# Side-chain swaps in a nanobody against EngB

The target is the probable GTP-binding protein EngB from Burkholderiales.

Target sequence: MPQTPAPASAAPSLPTSEDRVALAWMHTARFLTTASTLNQLPTVTVPEIAFVGRSNAGKSTAINTLTQQRQLAFASKKPGRTQHINLFALGKQGVTDAVLADLPGYGYAAVSREDKLRWQRVMLNYLVQRESLSAFVLLCDPRLGLTELDEALLDALRPRVQAGLRFLVLLTKADKLTRAEQAKALSIVRLQAGGGEVRLFSALKKQGVTEVAHLLWQWTHPAGAATTDEPTLVTQVP

Starting nanobody, numbered sequentially along the chain: QVQLVESGGGLVQVGGSLRLSCVVSGSYFSFAIMGWYRQAPGKRREMVADIMAKSRTDYAGSVKGRFTISRDNAKKTSYLQMNNVKPEDTGVYYCRLDQLGPYWGQGTQVTVSS

Predicted structure:
Amino acid sequence: MPQTPAPASAAPSLPTSEDRVALAWMHTARFLTTASTLNQLPTVTVPEIAFVGRSNAGKSTAINTLTQQRQLAFASKKPGRTQHINLFALGKQGVTDAVLADLPGYGYAAVSREDKLRWQRVMLNYLVQRESLSAFVLLCDPRLGLTELDEALLDALRPRVQAGLRFLVLLTKADKLTRAEQAKALSIVRLQAGGGEVRLFSALKKQGVTEVAHLLWQWTHPAGAATTDEPTLVTQVP
Amino acid sequence: QVQLVESGGGLVQVGGSLRLSCVVSGSYFSFAIMGWYRQAPGKRREMVADIMAKSRTDYAGSVKGRFTISRDNAKKTSYLQMNNVKPEDTGVYYCRLDQLGPYWGQGTQVTVSS
């Protein structure tokens, strides 16, 4: 009976050329624009992927790890100060074929009531109304699982998910868990999310980086369709 | 097309209890903030309590410990449990929903009598 290799990430045996393409693509990330209201966002005709989650879930670190850029996702150095959506363009040779959106974190206990209202308007206006949004990545601390706010967000997005919006729950800080705890967290969060993809991630150990890059690449470059569509960024005229 | 209907107001004796309800019809997100505001005669409308999701609550200092806000997202309903009411709690109580815009109910009168 053939023995399976040790489970120390059987994922490295996946095709290396597609993994290299996905990683290189992620590394092309560059700042595109920032917006405090939906009206300030450009019209985008390429796939758009939003990063969302609680403020302490490690979203900025995950974006910077995936893109190999030290401060790409830091718009503010202090929690609760950033109420902007930051857009980043992806694509080789200056040709944009996807957009990443870094949304404000939610669930700050130290945030004023007025800041909560602004966040809510940005979150709901973007997530519900943004036509170019084709996927989102929900950052989650696996020690907490999906919190009440995470579940409320998924509930708000469920109609779009049923209409084709894809999502990934990214279990950050996986280096803080034993392997048994990681397996348990995956099982629990898959049940809580009720769909989508769930992956472990550690910025410290670079765990899950290639796997996530590959998934985002596949979502933005579906087989058999990429050669007929020219990705174009359409800026807001007025 | 979002509408809020308050109910449960009325006359209550000092020290008594009353429960207000607000039902939303139309679009509703459980991520939205639901709140209760009140306006006494001759005074500005003031926040009493609000709730985001099921557990993130804030209260005005004057009602903390006496009033409890809760919500039932399946019923699109917010509740304000008013206990140990005082004369200064008299006023018109308005439900507010904050999501893609602010929405207000028509208000329900609460009168605290001795």
């Amino acid at each position: 009976m053939p023995q399976t290799p040790a489970p120390a990430s059987a994922a490295p045996s996946l095709p290396t050329s597609e993994d290299r393409v996905a990683l290189a693509w992620m590394h092309t990330a560059r700042f595109l624009t920032t917006a405090s209201t939906l009206n300030q966002l450009p019209t985008v005709t390429v796939p758009e992927i939003a990063f969302v989650g609680r403020s302490n879930a490690g979203k900025s670190t995950a974006i910077n790890t995936l893109t190999q850029q030290r401060q790409l996702a830091f718009a503010s150095k202090k929690p609760g100060r950033t109420q902007h959506i930051n857009l980043f363009a992806l694509g080789k040779q200056g040709v944009t074929d996807a957009v990443l959106a870094d949304l404000p974190g939610y669930g700050y206990a130290a945030v004023s009531r007025e800041d909560k209202l602004r966040w809510q308007r940005v979150m709901l206006n973007y997530l519900v109304q943004r036509e170019s949004l084709s996927a989102f990545v929900l950052l989650c601390d696996p020690r907490l699982g999906l919190t009440e706010l995470d579940e409320a967000l998924l509930d708000a997005l469920r109609p779009r998910v049923q209409a084709g919006l894809r999502f990934l729950v990214l279990l950050t800080k996986a280096d803080k868990l034993t392997r048994a705890e990681q397996a348990k967290a995956l099982s629990i969060v898959r049940l809580q999310a009720g769909g989508g993809e769930v992956r472990l991630f550690s910025a410290l150990k670079k765990q899950g980086v290639t796997e996530v890059a590959h998934l985002l690449w596949q979502w933005t470059h579906p087989a058999g369709a990429a050669t007929t569509d020219e990705p174009t960024l359409v800026t807001q005229v007025p | 097309q979002v509408q809020l209907v308050e109910s449960g107001g009325g006359l209550v004796q000092v020290g008594g209890s009353l429960r207000l309800s607000c039902v939303v019809s139309g679009s509703y997100f459980s991520f939205a903030i639901m709140g209760w505001y009140r306006q006494a005669p001759g005074k500005r409308r003031e926040m009493v309590a609000d709730i985001m999701a099921k557990s993130r609550t804030d209260y005005a200092g004057s009602v903390k410990g006496r009033f409890t806000i809760s919500r039932d997202n399946a019923k699109k309903t917010s509740y304000l449990q008013m206990n140990n009411v005082k004369p200064e709690d008299t006023g018109v109580y308005y439900c507010r929903l904050d999501q893609l815009g602010p929405y207000w109910g028509q208000g329900t009168q609460v009168t605290v009598s001795s």

All structures and binding outcomes here come from computation, and none has been measured.

## Trial 1: A53G

The binder's Ala53, in CDR2, rests against target Glu148. With glycine there, predicted affinity is essentially unchanged, and the starting design remains the baseline. Gly53 only grazes Glu148, so the lost methyl group probably contributes little.

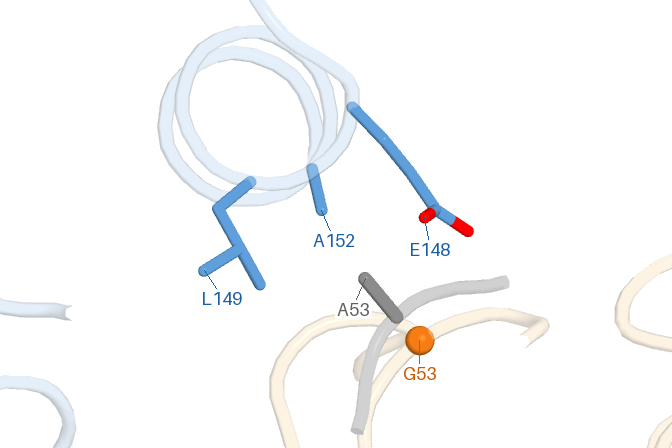
A53G beside target Glu148, Leu149 and Ala152, with the old side chain in gray, the new one in orange and target residues in blue. Each close-up shows one of several predicted models, with close polar atoms joined by dashes; the discussion ignores those that don't recur across predictions.

## Trial 2: F29P/M52R

In CDR1, Phe29 covers target Leu124, Val128 and Ala156, while Met52 in CDR2 meets target Leu149. Predicted binding is weaker, and neither swap is kept. The variant cannot be placed reliably on the target. Either swap could disturb a hydrophobic contact, and this trial does not separate them.

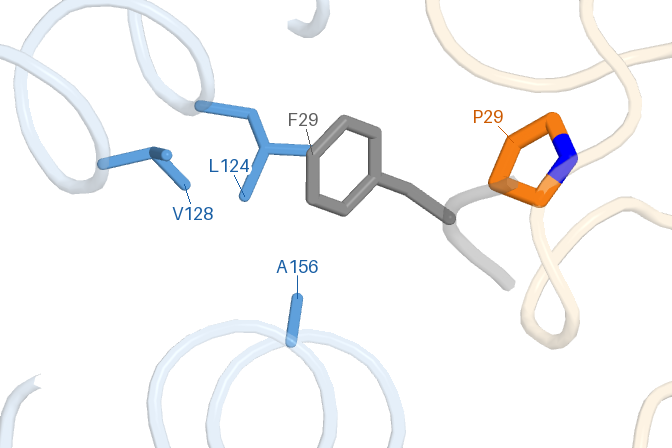
F29P with target Leu124, Val128 and Ala156.

## Trial 3: L100I

Leu100 in CDR3 lies against Leu124 and Asn125 on a target helix. The swap is expected to enhance affinity and joins the baseline.

Ile100 touches target Asn125 and Val128, and its backbone hydrogen-bonds to Asn125. Branching nearer the backbone may seat the loop differently. Some CDR2 contacts disappear, including the salt bridge from binder Asp58 to target Lys116, so the contacts only partly explain the gain.

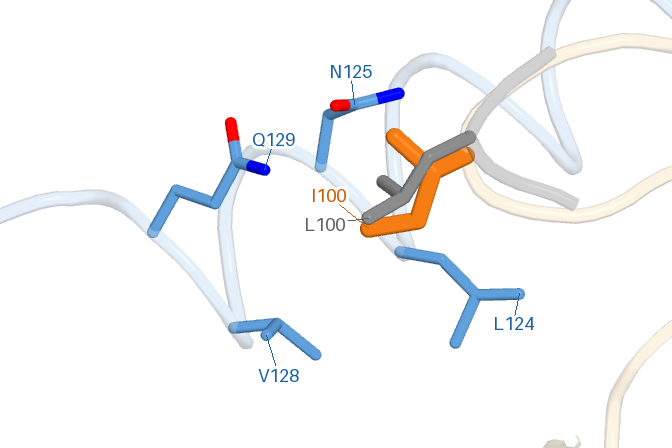
L100I with target Leu124, Asn125, Val128 and Gln129.

## Trial 4: M52R

Binder Met52, which contacts target Leu149, now becomes arginine with no accompanying swap. Predicted affinity decreases sharply, so methionine stays. No dependable structure emerges, but a charged group is probably a poor partner for the nonpolar leucine.

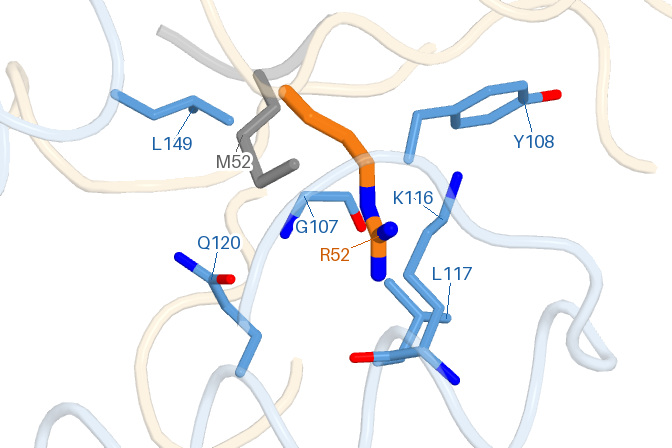
M52R laid onto the earlier design's pose, near target Lys116, Leu117, Gln120 and Leu149.

## Trial 5: F31W

Phe31 in CDR1 sits among target Tyr106, Gln120, Met123, Leu124, Leu149, Ala152 and Leu153, and its backbone hydrogen-bonds to Gln120. Tryptophan is expected to reduce affinity greatly and is not kept. Its placement is uncertain, but the larger indole ring may not fit this mostly hydrophobic pocket.

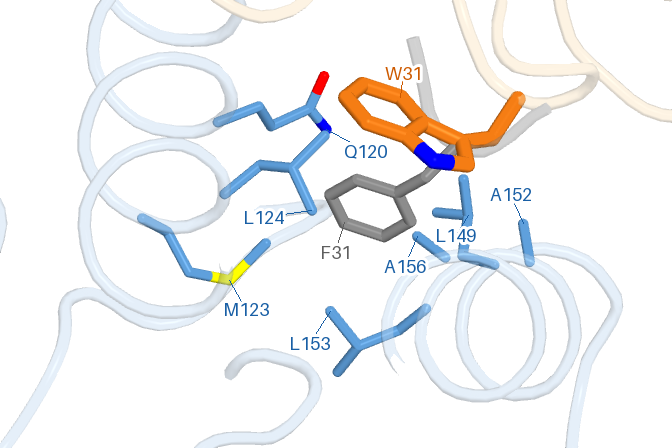
F31W among target residues including Met123, Leu124, Leu149 and Leu153.

## Trial 6: S55I

Ser55 in CDR2 hydrogen-bonds to target Glu148. With isoleucine, predicted binding is much weaker, and the baseline keeps serine. The modelled complex is too uncertain to show new contacts. A plausible cause is the replacement of a hydroxyl with a bulky hydrocarbon beside the target's carboxylate.

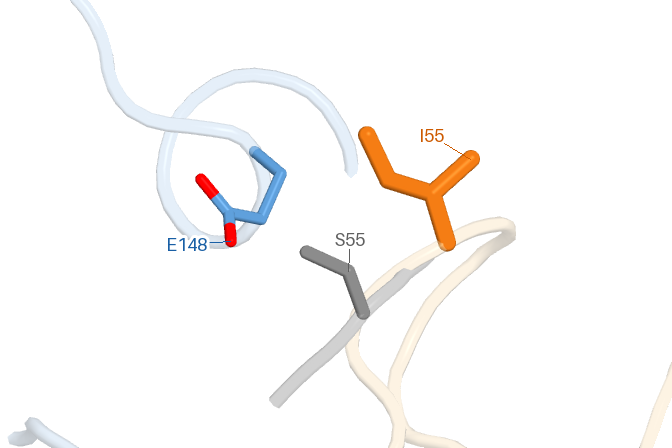
S55I beside target Glu148.

## Trial 7: D98N

Asp98 in CDR3 touches target Leu117 and forms a salt bridge with target Arg121. Predicted affinity increases greatly, and Asn98 enters the baseline.

The asparagine lies against both residues, hydrogen-bonding to Arg121 and to the backbone of Leu117. Binder Asp58 also regains its salt bridge with target Lys116. An amide can donate hydrogen bonds as well as accept them, and it costs less to bury than a carboxylate, which may outweigh the lost charge pairing.

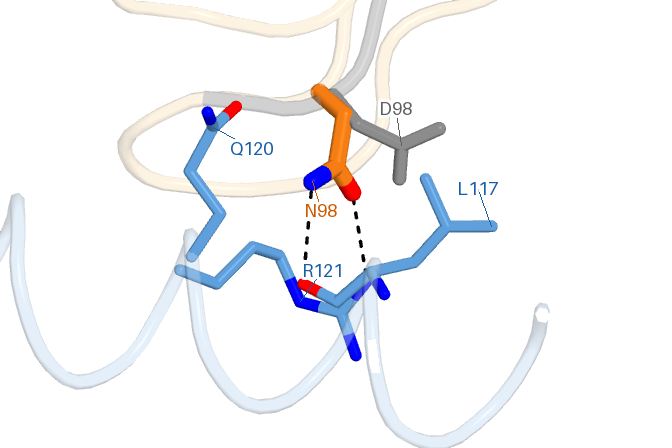
D98N with target Leu117, Gln120 and Arg121.

## Trial 8: F29S/I100V

Binder Phe29 contacts target Val128 and Ala156. Binder Ile100 contacts target Asn125 and Gln129, and its backbone hydrogen-bonds to Asn125. The pair leaves predicted binding about the same and is not adopted.

Ser29 hardly reaches the target, while Val100 keeps both interactions with Asn125. Binder Asn98 gains a hydrogen bond to target Gln120, and binder Phe31 loses touch with target Leu149. The ring at position 29 appears dispensable, although the swaps could be offsetting each other.

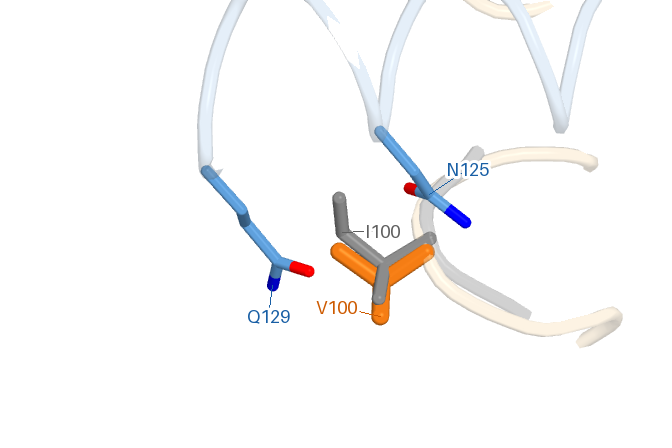
I100V with target Asn125 and Gln129.

## Trial 9: M52R

Arginine again replaces binder Met52 beside target Leu149, this time in a baseline carrying Asn98. Predicted binding is far weaker, and the swap is dropped. Once more there is no reliable pose, and the altered CDR3 apparently cannot compensate for a charge at this nonpolar contact.

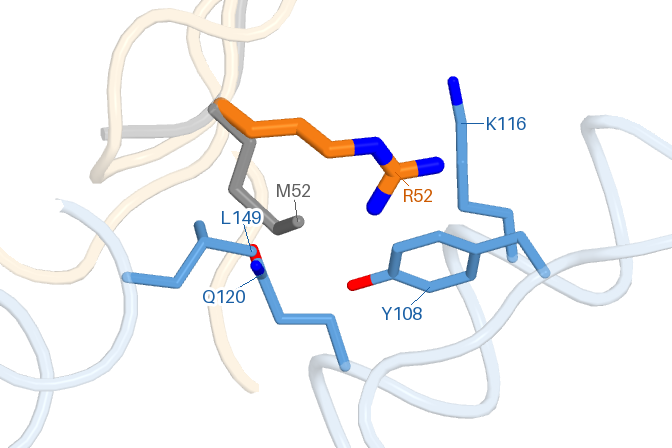
M52R laid onto the earlier design's pose, with target Tyr108, Lys116, Gln120 and Leu149.

## Trial 10: R96F

Arg96 in CDR3 sits close to another positive charge, target Arg121. With phenylalanine, predicted affinity increases, and the swap is carried forward.

Phe96 leans on target Leu117. Binder Ile100 picks up target Leu124, while the salt bridge between binder Asp58 and target Lys116 is lost. The likely benefit is that a hydrophobic contact takes the place of charge repulsion.

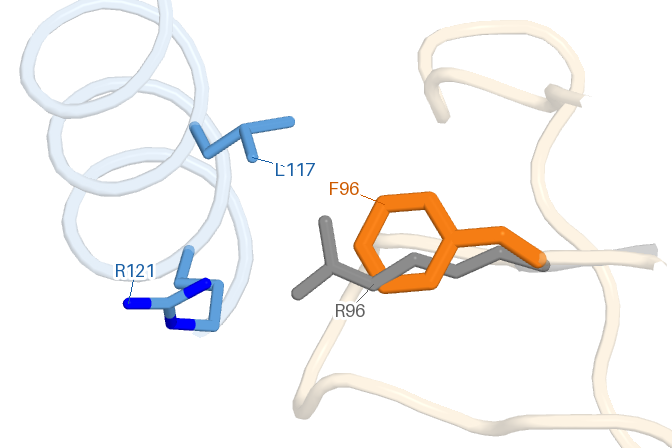
R96F with target Leu117 and Arg121.

## Trial 11: F31I

Binder Phe31 now touches target Tyr106, Gln120, Met123, Leu149, Ala152 and Leu153, with its backbone bonded to Gln120. Predicted affinity holds roughly steady, and the baseline retains phenylalanine.

Ile31 reaches only Ala152 and Leu153, a loss of contact that the outcome does not reflect. Taken with the tryptophan result, this suggests that the pocket tolerates a smaller hydrophobic group more readily than a larger one.

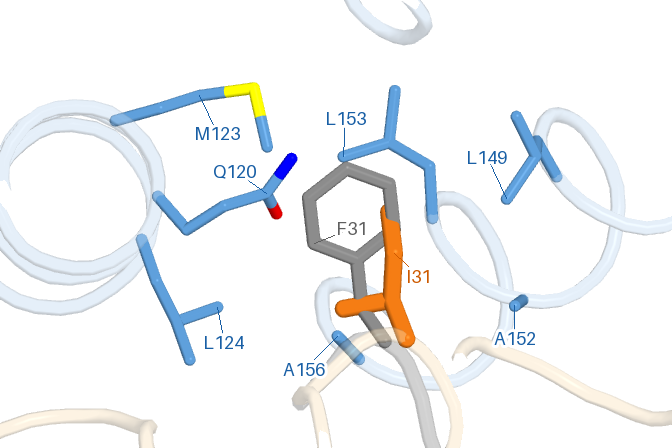
F31I among target residues including Gln120, Met123, Ala152 and Leu153.

## Trial 12: I100L/G101R

In CDR3, Ile100 rests on target Leu124 and Asn125 and hydrogen-bonds to the latter through its backbone. Its neighbour Gly101 just brushes target Arg121. Predicted binding is stronger, and both swaps enter the baseline.

Leu100, the starting residue, keeps the same interactions as isoleucine, and Arg101 has only marginal contact with Arg121. The contacts do not explain the gain, and neither swap can be credited alone.

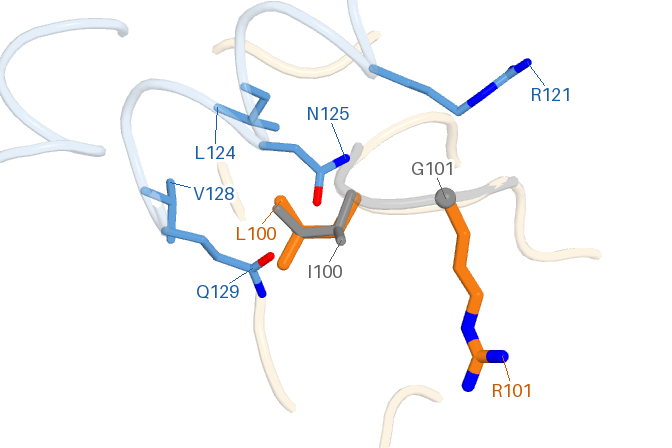
I100L/G101R with target Arg121, Leu124, Asn125, Val128 and Gln129.

## Trial 13: F29L/I33T

In CDR1, Phe29 covers target Leu124, Val128 and Ala156. Binder Ile33 meets target Lys116, Leu117 and Gln120, and its backbone bonds to Gln120. The swaps are expected to leave affinity about level, so the baseline stands.

Leu29 loses Val128. Thr33 keeps Leu117 and the backbone bond, and trades its other contacts for a further hydrogen bond to Gln120. Binder Phe31 gains contact with target Leu149 but loses its own backbone bond to Gln120. These changes may simply cancel.

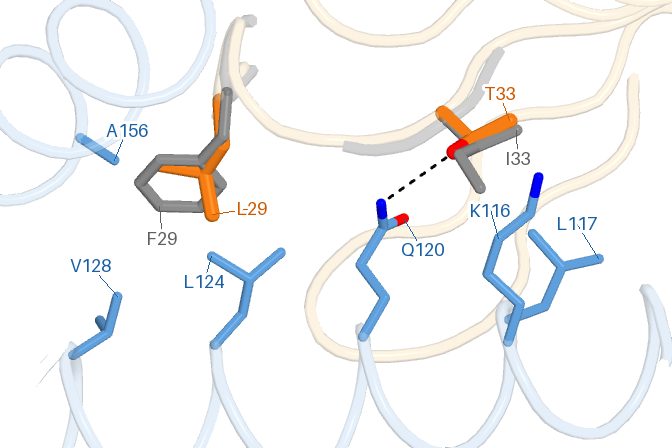
F29L/I33T with target Lys116, Leu117, Gln120, Leu124, Val128 and Ala156.

## Trial 14: M52S/R101Q

Binder Met52 lies against target Leu149, and binder Arg101 skims target Arg121. Predicted affinity decreases steeply, and neither swap is kept. No trustworthy pose is available. Losing methionine's hydrophobic contact would fit the M52R results, but an effect of R101Q cannot be excluded.

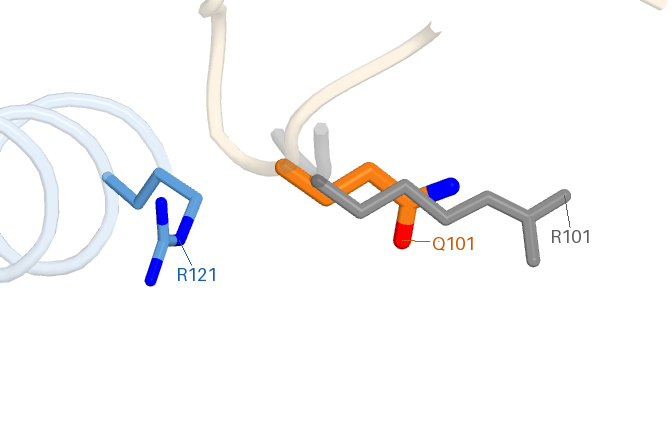
R101Q laid onto the earlier design's pose, beside target Arg121.

## Final design

The best design is the baseline from trial 12. It differs from the start by R96F/D98N/G101R, all in CDR3, and its predicted binding is far stronger.

Final sequence: QVQLVESGGGLVQVGGSLRLSCVVSGSYFSFAIMGWYRQAPGKRREMVADIMAKSRTDYAGSVKGRFTISRDNAKKTSYLQMNNVKPEDTGVYYCFLNQLRPYWGQGTQVTVSS

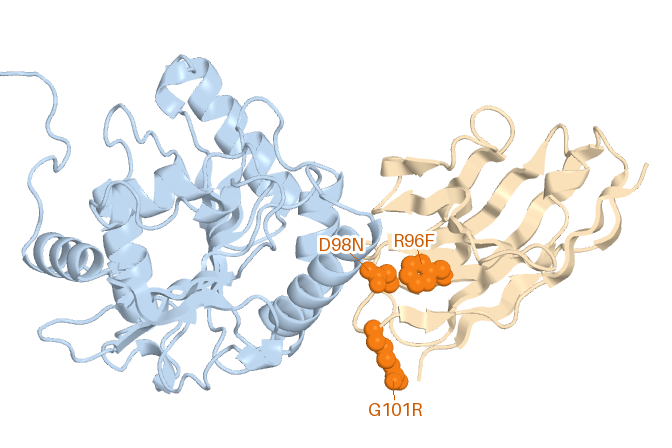
The whole final complex, with the target in pale blue, the binder in pale orange and side chains that differ from the start as orange spheres.

## What the target wants from a binder

Facing target Leu117 and Arg121, the predictions favor neutral binder residues: hydrophobic phenylalanine at 96 and hydrogen-bonding asparagine at 98. Binder position 100 suits an aliphatic residue whose backbone bonds to target Asn125. Binder Arg101 is supported only together with Leu100.

Elsewhere on the binder, they favor Met52 against target Leu149, a small hydrogen-bond donor at 55 for target Glu148, and phenylalanine or isoleucine at 31. Positions 29, 33 and 53 appear more tolerant. Binder Asp50 and Asp58 pair with target Arg113 in the final model, though neither is tested.

The predictions argue against arginine at binder position 52 and possibly serine there, against tryptophan at 31, and against isoleucine at 55.